Researcher: How does an antibody grip a surface crowded with carboxylates, which are costly to strip of water, and interspersed with nonpolar side chains? That is the problem posed by this site on a DUF6036 domain-containing protein from Microbacteriaceae.

Target: MTTLNRDAIIDGLRDVIRELHRHGEPASIRIIGGAAILLRYDADRRVTVDIDASIHTNAHLDEIVATIAARRGWPRDWLNNAARTFIPIAAEPLWEPLHDDGVVSIDIATPGSLLAMKLRAARPQRDGADIALLMRLLNVSTVDEAEAVFEHYFPGELPPDKAYPLVESLLAQGLPPAPIPPANPHFGDTRPGAAAR

Starting Fv: VH: EVQLVESGGGLVQPGGSLRLSCAASGFDVGDHAMHWVRQAPGKGLEWVASIYASLGLKYYADSVKGRFTISADTSKNTAYLQMNSLRAEDTAVYYCARLMKRTTRERQGSLDYWGQGTLVTVSS VL: DIQMTQSPSSLSASVGDRVTITCRASQSISNSLAWYQQKPGKAPKLLIYSTSTLQSGVPSRFSGSRSGTDFTLTISSLQPEDFATYYCQQYYFSLRHSTFGQGTKVEIK

Here is the predicted structure of the unmutated complex.
Amino acid sequence: MTTLNRDAIIDGLRDVIRELHRHGEPASIRIIGGAAILLRYDADRRVTVDIDASIHTNAHLDEIVATIAARRGWPRDWLNNAARTFIPIAAEPLWEPLHDDGVVSIDIATPGSLLAMKLRAARPQRDGADIALLMRLLNVSTVDEAEAVFEHYFPGELPPDKAYPLVESLLAQGLPPAPIPPANPHFGDTRPGAAAR
Amino acid sequence: EVQLVESGGGLVQPGGSLRLSCAASGFDVGDHAMHWVRQAPGKGLEWVASIYASLGLKYYADSVKGRFTISADTSKNTAYLQMNSLRAEDTAVYYCARLMKRTTRERQGSLDYWGQGTLVTVSS
Amino acid sequence: DIQMTQSPSSLSASVGDRVTITCRASQSISNSLAWYQQKPGKAPKLLIYSTSTLQSGVPSRFSGSRSGTDFTLTISSLQPEDFATYYCQQYYFSLRHSTFGQGTKVEIK
Repeated sequence: MTTLNRDAIIDGLRDVIRELHRHGEPASIRIIGGAAILLRYDADRRVTVDIDASIHTNAHLDEIVATIAARRGWPRDWLNNAARTFIPIAAEPLWEPLHDDGVVSIDIATPGSLLAMKLRAARPQRDGADIALLMRLLNVSTVDEAEAVFEHYFPGELPPDKAYPLVESLLAQGLPPAPIPPANPHFGDTRPGAAAR
Repeated sequence: EVQLVESGGGLVQPGGSLRLSCAASGFDVGDHAMHWVRQAPGKGLEWVASIYASLGLKYYADSVKGRFTISADTSKNTAYLQMNSLRAEDTAVYYCARLMKRTTRERQGSLDYWGQGTLVTVSS
Repeated sequence: DIQMTQSPSSLSASVGDRVTITCRASQSISNSLAWYQQKPGKAPKLLIYSTSTLQSGVPSRFSGSRSGTDFTLTISSLQPEDFATYYCQQYYFSLRHSTFGQGTKVEIK
């Protein structure tokens, strides 16, 4: 199974941006999950199998994604548009800007929104390391604090019952040290006339 | 022993500003959500604002959004309410209160300790 | 916002009477309701949280109950020190949008 490290994610997004510019098609790409963590919060995070995103565009995105996948030997769904159902509707701060060239914008989910989404899924083996990292980044040190972050993004809900022992166990083990944030990735300047970057 | 002591109330003209302080003792202000609740003369209780300082979470009632700012200084164990663009309808006794920590997996939002309040009067 | 309709707005009762105060929520709030007592010139005091759980140090003559969106505070045998105004509070969203009933003033006959 092909996996994507941080450099692969950046290269793939560069290809997508390049294709969108070539066809003059605007797009808004909003990234969640492990790819968001790799891009903004921990460059040394374990690799991911795909990029989960919410993408708004008139472009034939499936063709662009499939063409890049064929050229690079990646899975056809290495970038998917399946994130919408997981994203909180009415909360701030939900996104941090990563890239905006006037045609294509890329946003990354904030640590709080990522924590809330991962607590809602509550998958101990799949998300435990990410939850521990996100709790460190947010200075969450109690279950009450984790619940407060969750309710901020999902008002009137409680985390699933299984999220509580997961959080308790991660706190008891000790949270990892905060990683040094990676530099913002450079996606290249795809606009005409931008020479000295 | 848990104590909350408000200060900074007074008489102010409409459009003026005041900063209220809530000095806490017996617990760390960063470890609890702190609330401001006000009571107009002869009226009931109205939630105004909340802060969870260790998380940077802040919430405001619609009646005060954009005019009031809640904050905390954990090194002084004190919460604050900065009130700008004050209006006559902001006249009230302002209480600070502490959100009770949960003892079960039930939702918690009750206020187990209150200060004695500080009076804010907005009058020409 | 979730509206809390509290009734009655005032009542008079004698020492030893059973007193009942009701709050109705405009929508489901589960058990996220507290009751407070406020004496003149004093801050409110938490009596009951989570609908029916007595706060430490609160006399057992105070009790809380729920039927759907209707919540009840009961004082089984009114004492002279129970002269006060009582408020319900919904806290469905725990950190925000809390609303209180308008209060019930209990006066001793």

Modeller: The structures and outcomes here are all computed, and none has been tested experimentally. Numbering is sequential along each chain, and residues without a VH or VL label are the target's. Each step is compared with the baseline, the best design so far.

Researcher: What does VH L57Q+K101I do?

Modeller: It ranks far lower, with no reliable pose. In the baseline, VH Leu57 in CDR-H2 rests on Ala148 and His152, and VH Lys101 in CDR-H3 grazes Asp144. Putting an amide on a nonpolar patch and removing a charge near an acid could both hurt.

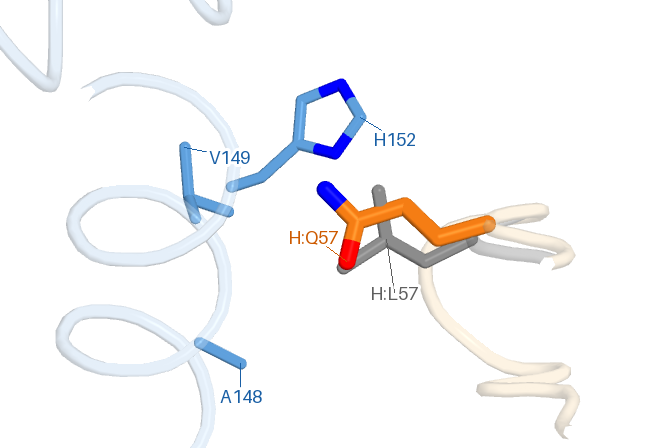
VH L57Q, overlaid on the earlier pose by Ala148, Val149 and His152, with the old side chain gray, the new orange and target residues blue. Dashes in these pictures mark polar contacts in a single prediction; the discussion ignores those that don't recur across predictions.

Researcher: And VL Y92L+R96M, in CDR-L3?

Modeller: That is inferior by the score, and its placement is uncertain. VL Tyr92 only brushes Glu151 and Gly156, while VL Arg96 donates hydrogen bonds to the backbone of Glu151 and His152. Methionine cannot do that, though the cause of the drop stays unclear.

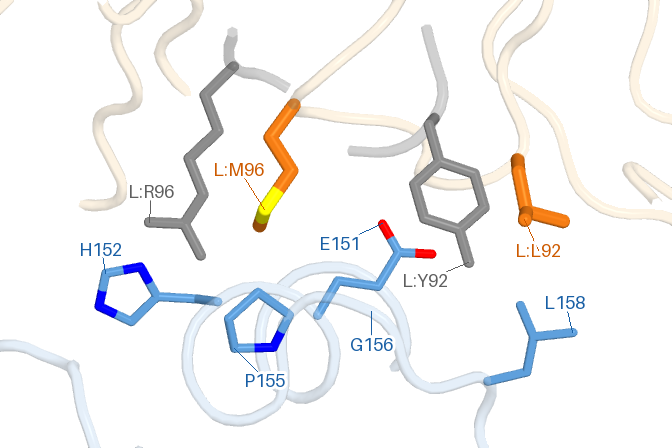
VL Y92L+R96M near Glu151, His152 and Gly156.

Researcher: What about VH R102Y with VL L95W?

Modeller: The modelled interface deteriorates sharply, leaving no trustworthy pose. Tyrosine cannot reproduce the salt bridges from VH Arg102 to Asp144 and Glu147, and tryptophan may be too bulky where VL Leu95 meets Ala148.

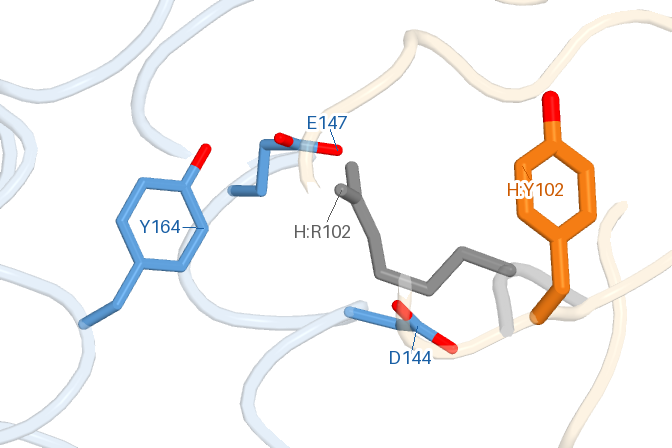
VH R102Y, overlaid on the earlier pose by Asp144 and Glu147.

Researcher: How does VH Y52L+R107P fare?

Modeller: It ranks lower, without a dependable pose. In the baseline, VH Tyr52 lies against Glu145 and Ala148, and VH Arg107 touches Leu158 and hydrogen-bonds to the Gly156 backbone. Losing the ring may matter, or proline may distort CDR-H3.

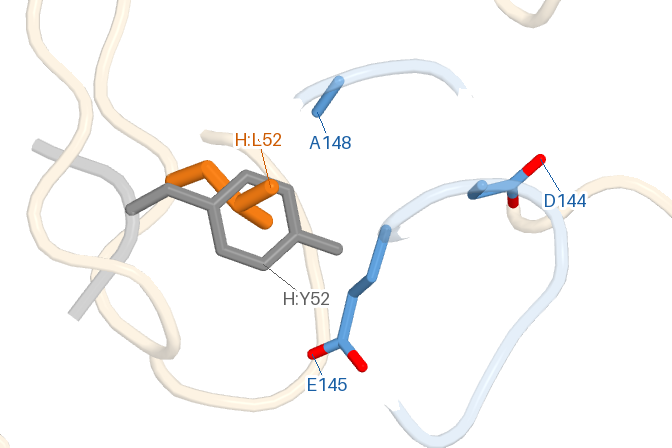
VH Y52L near Asp144, Glu145 and Ala148.

Researcher: Take VH R105S with VL Y92R.

Modeller: The ranking hardly moves. VH Ser105 keeps arginine's contact with Tyr164 and adds a hydrogen bond to Glu168, while VL Arg92 merely skims Leu158. Other contacts go, including VH Ser54's bond to Glu145, so gains and losses may cancel.

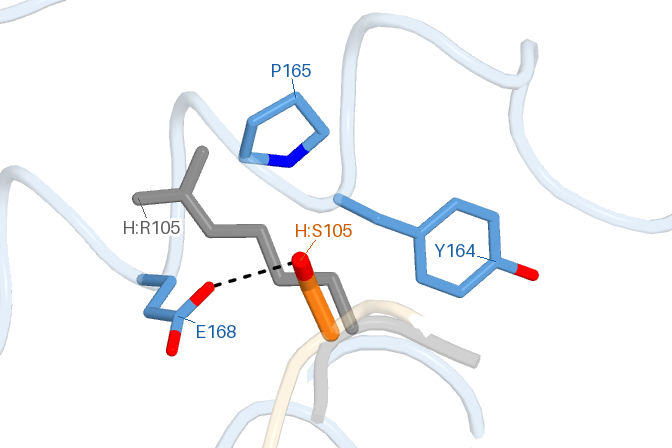
VH R105S near Tyr164 and Glu168, with the old binder overlaid on the new pose.

Researcher: What comes of VH L57F with VL S32F?

Modeller: The modelled interface improves, making this the baseline. VH Phe57 keeps the His152 contact and trades Ala148 for Val149, and a broad ring plausibly covers that patch better. Position 32 in CDR-L1 has no lasting target contact before or after, though an indirect contribution is possible.

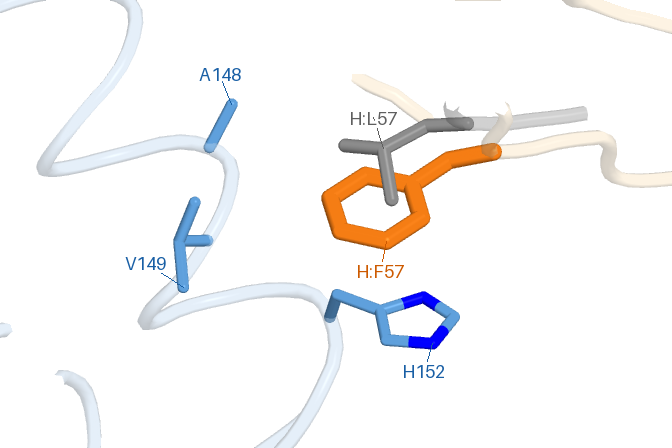
VH L57F beside Ala148, Val149 and His152.

Researcher: And VH S54K+T104R?

Modeller: It is superior by the score, and both mutations carry forward. Where serine offered one hydrogen bond, VH Lys54 forms a salt bridge with Glu145 and bonds to Ser141 and the Asn139 backbone. VH Arg104 pairs with Glu168, whereas threonine had no stable partner. Long cations reaching acids probably outweigh the loss of VH Arg102's bridge to Glu147.

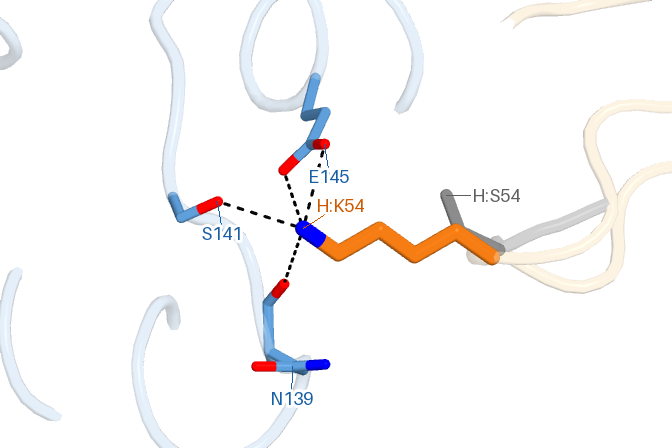
VH S54K with Asn139, Ser141 and Glu145.

Researcher: How about VH K101R with VL Y92V?

Modeller: This ranks higher and becomes the baseline. VH Arg101 sits against Asp144, as lysine does by this stage, and VL Val92 gives up a hydrogen bond that tyrosine now makes to the Gly156 backbone. Neither explains the gain directly. The benefit may lie with neighbours: VH Arg102 regains Glu147, and VL Arg96 settles against Pro155.

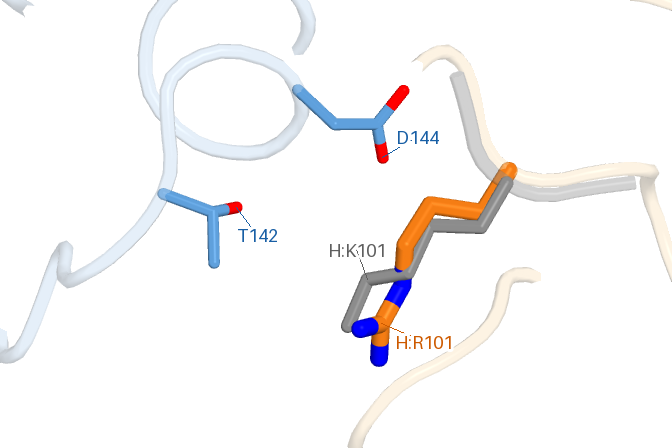
VH K101R near Thr142 and Asp144.

Researcher: What happens with VH Y52L+R105H?

Modeller: The modelled interface deteriorates. In this baseline, VH Tyr52 hydrogen-bonds to Asp144 besides covering Glu145 and Ala148; leucine just grazes Ala148, and VH Arg101 loses Asp144 too. VH His105 exchanges Tyr164 packing for a hydrogen bond to Glu168.

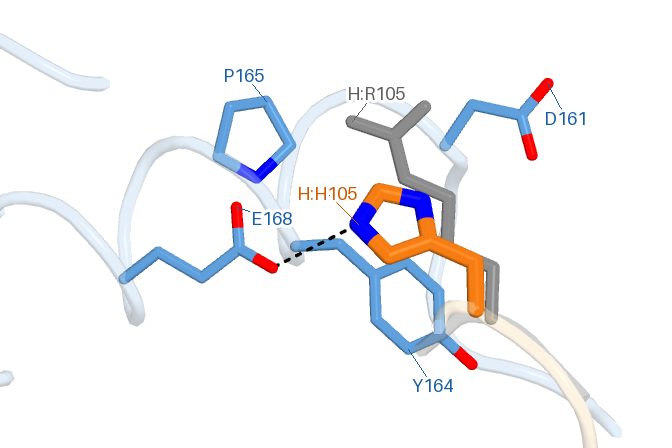
VH R105H near Tyr164 and Glu168.

Researcher: And VH R105H paired with VL F93L?

Modeller: They come out level with the baseline. VH His105 stays on Tyr164, and VL Leu93 keeps phenylalanine's contact with Pro155 while swapping Gly156 for Glu151. Histidine being tolerated here points toward VH Y52L as the previous step's problem.

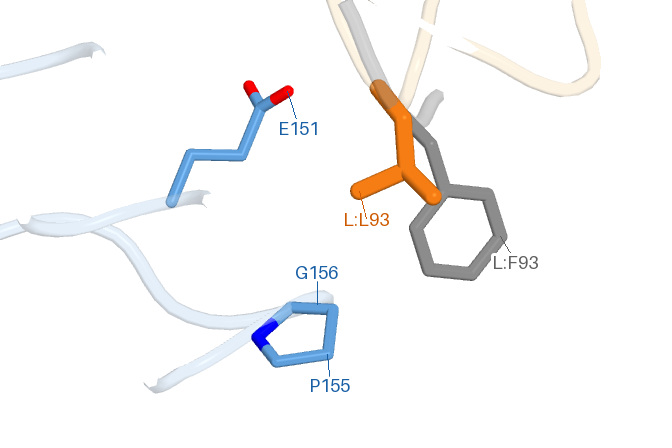
VL F93L by Glu151, Pro155 and Gly156.

Researcher: What of VH R105I with VL F93R?

Modeller: It ranks lower. VH Ile105 still meets Tyr164, but VL Arg93 keeps only Pro155, dropping Gly156 and forming no salt bridge. An unpaired charge may suit this proline-glycine loop poorly.

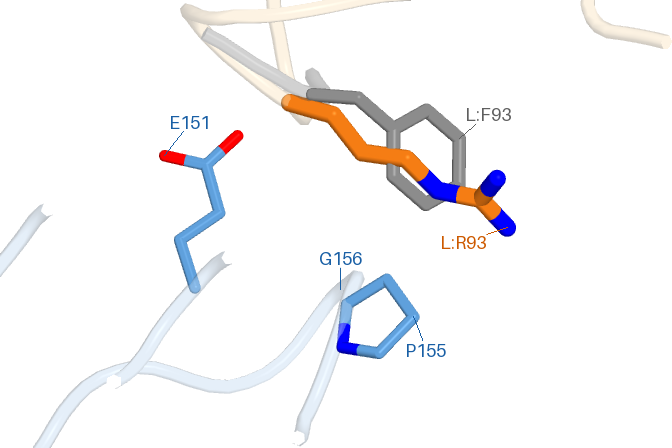
VL F93R by Glu151, Pro155 and Gly156.

Researcher: How does VH Y52I+R105M do?

Modeller: By the score it is greatly inferior. VH Met105 preserves the Tyr164 contact, but VH Ile52 scarcely reaches Ala148, and VH Arg101 again leaves Asp144. Lacking tyrosine's ring and hydroxyl is the likelier cause.

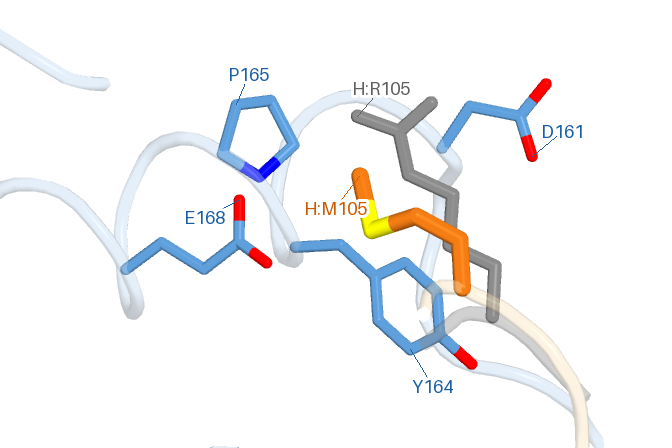
VH R105M near Tyr164 and Glu168.

Researcher: And VH Y52L+L55V?

Modeller: It ranks much lower. VH Leu52 again forfeits Asp144 and Glu145. VH Leu55 fits against Glu145 and Val149, whereas the shorter valine only brushes Leu138, Val140 and Val149. Shrinking both probably leaves this helix poorly covered.

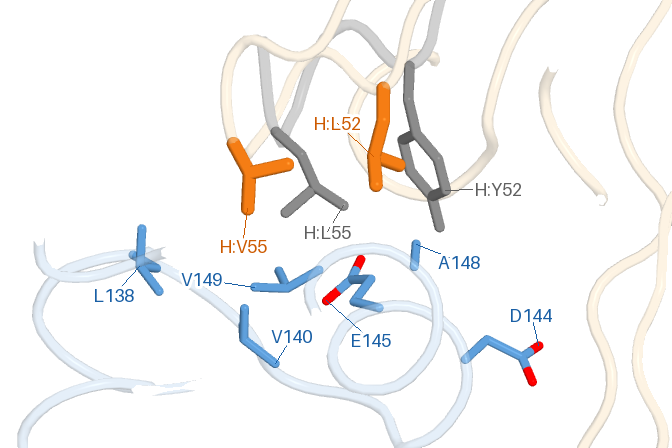
VH Y52L+L55V near Asp144, Glu145, Ala148 and Val149.

Researcher: What does VH Y52D with VL F93H give?

Modeller: A large deterioration of the modelled interface. VH Asp52 keeps none of tyrosine's contacts, and nearby Asp144 and Glu145 probably repel it. VH Arg101 and VH Arg102 lose contacts with Asp144, while VL His93 makes only glancing contact with Pro155 and Gly156.

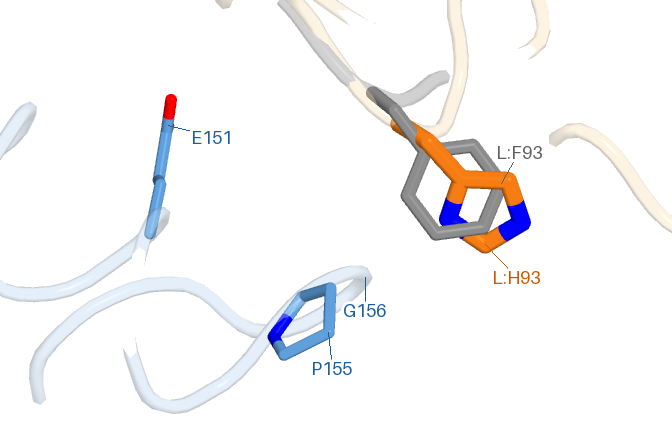
VL F93H by Glu151, Pro155 and Gly156.

Researcher: And VH R107A with VL R96G?

Modeller: The ranking is essentially unchanged, so the baseline stays. Both positions let go of the target, losing backbone hydrogen bonds to Gly156 and Glu157, and to Glu151 and His152, respectively. Neighbours may compensate: VH Arg102 bridges to Glu151, and VH Arg105 reaches Leu158. Lost VL Arg96 bonds are therefore a doubtful explanation for the second step.

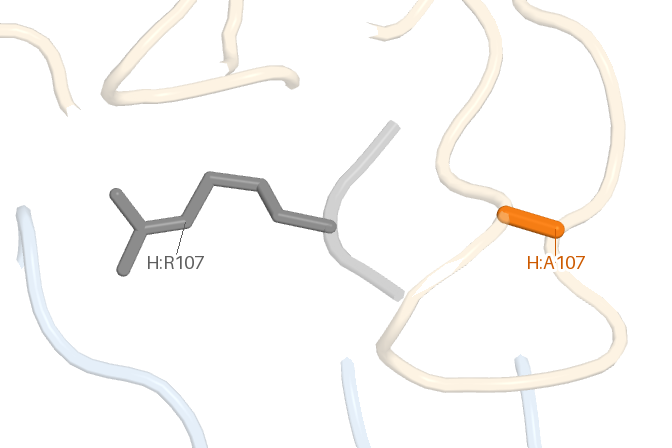
VH R107A, with the old binder overlaid on the new pose and no target residue near enough to draw.

Researcher: Which design is best overall?

Modeller: The one carrying VH S54K+L57F+K101R+T104R and VL S32F+Y92V. It ranks far higher than the start, with a confidently predicted interface.

Final Fv: VH: EVQLVESGGGLVQPGGSLRLSCAASGFDVGDHAMHWVRQAPGKGLEWVASIYAKLGFKYYADSVKGRFTISADTSKNTAYLQMNSLRAEDTAVYYCARLMRRTRRERQGSLDYWGQGTLVTVSS VL: DIQMTQSPSSLSASVGDRVTITCRASQSISNFLAWYQQKPGKAPKLLIYSTSTLQSGVPSRFSGSRSGTDFTLTISSLQPEDFATYYCQQYVFSLRHSTFGQGTKVEIK

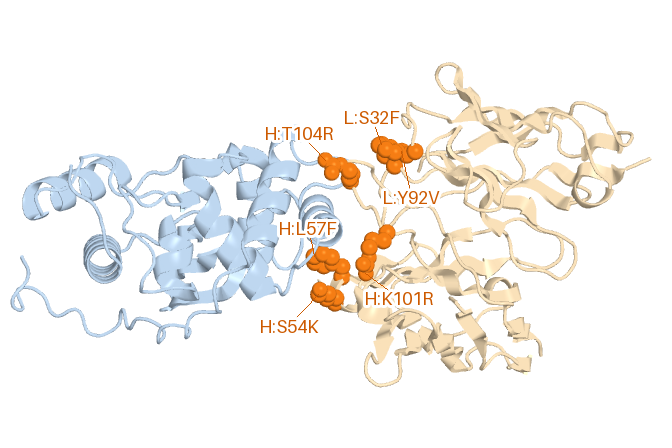
The final complex, target pale blue and binder pale orange, with side chains that differ from the start as orange spheres.

Researcher: So what does this target want from a binder?

Modeller: The predictions favor long cations placed to meet its acids: VH Lys54 at Glu145, VH Arg101 and VH Arg102 around Asp144 and Glu147, and VH Arg104 at Glu168. They also favor covering the helix with VH Tyr52, VH Leu55 and VH Phe57, and a nonpolar residue at VL 93 against Pro155. VH 105 accepts varied side chains, and the arginines at VH 107 and VL 96 appear dispensable.

Mutations come in pairs, so individual credit is inferred. Still, the predictions argue most consistently against replacing VH Tyr52 with an aliphatic or acidic residue, and more tentatively against shortening VH Leu55, removing VH Arg102's charge, or putting polar side chains at VH 57 or VL 93.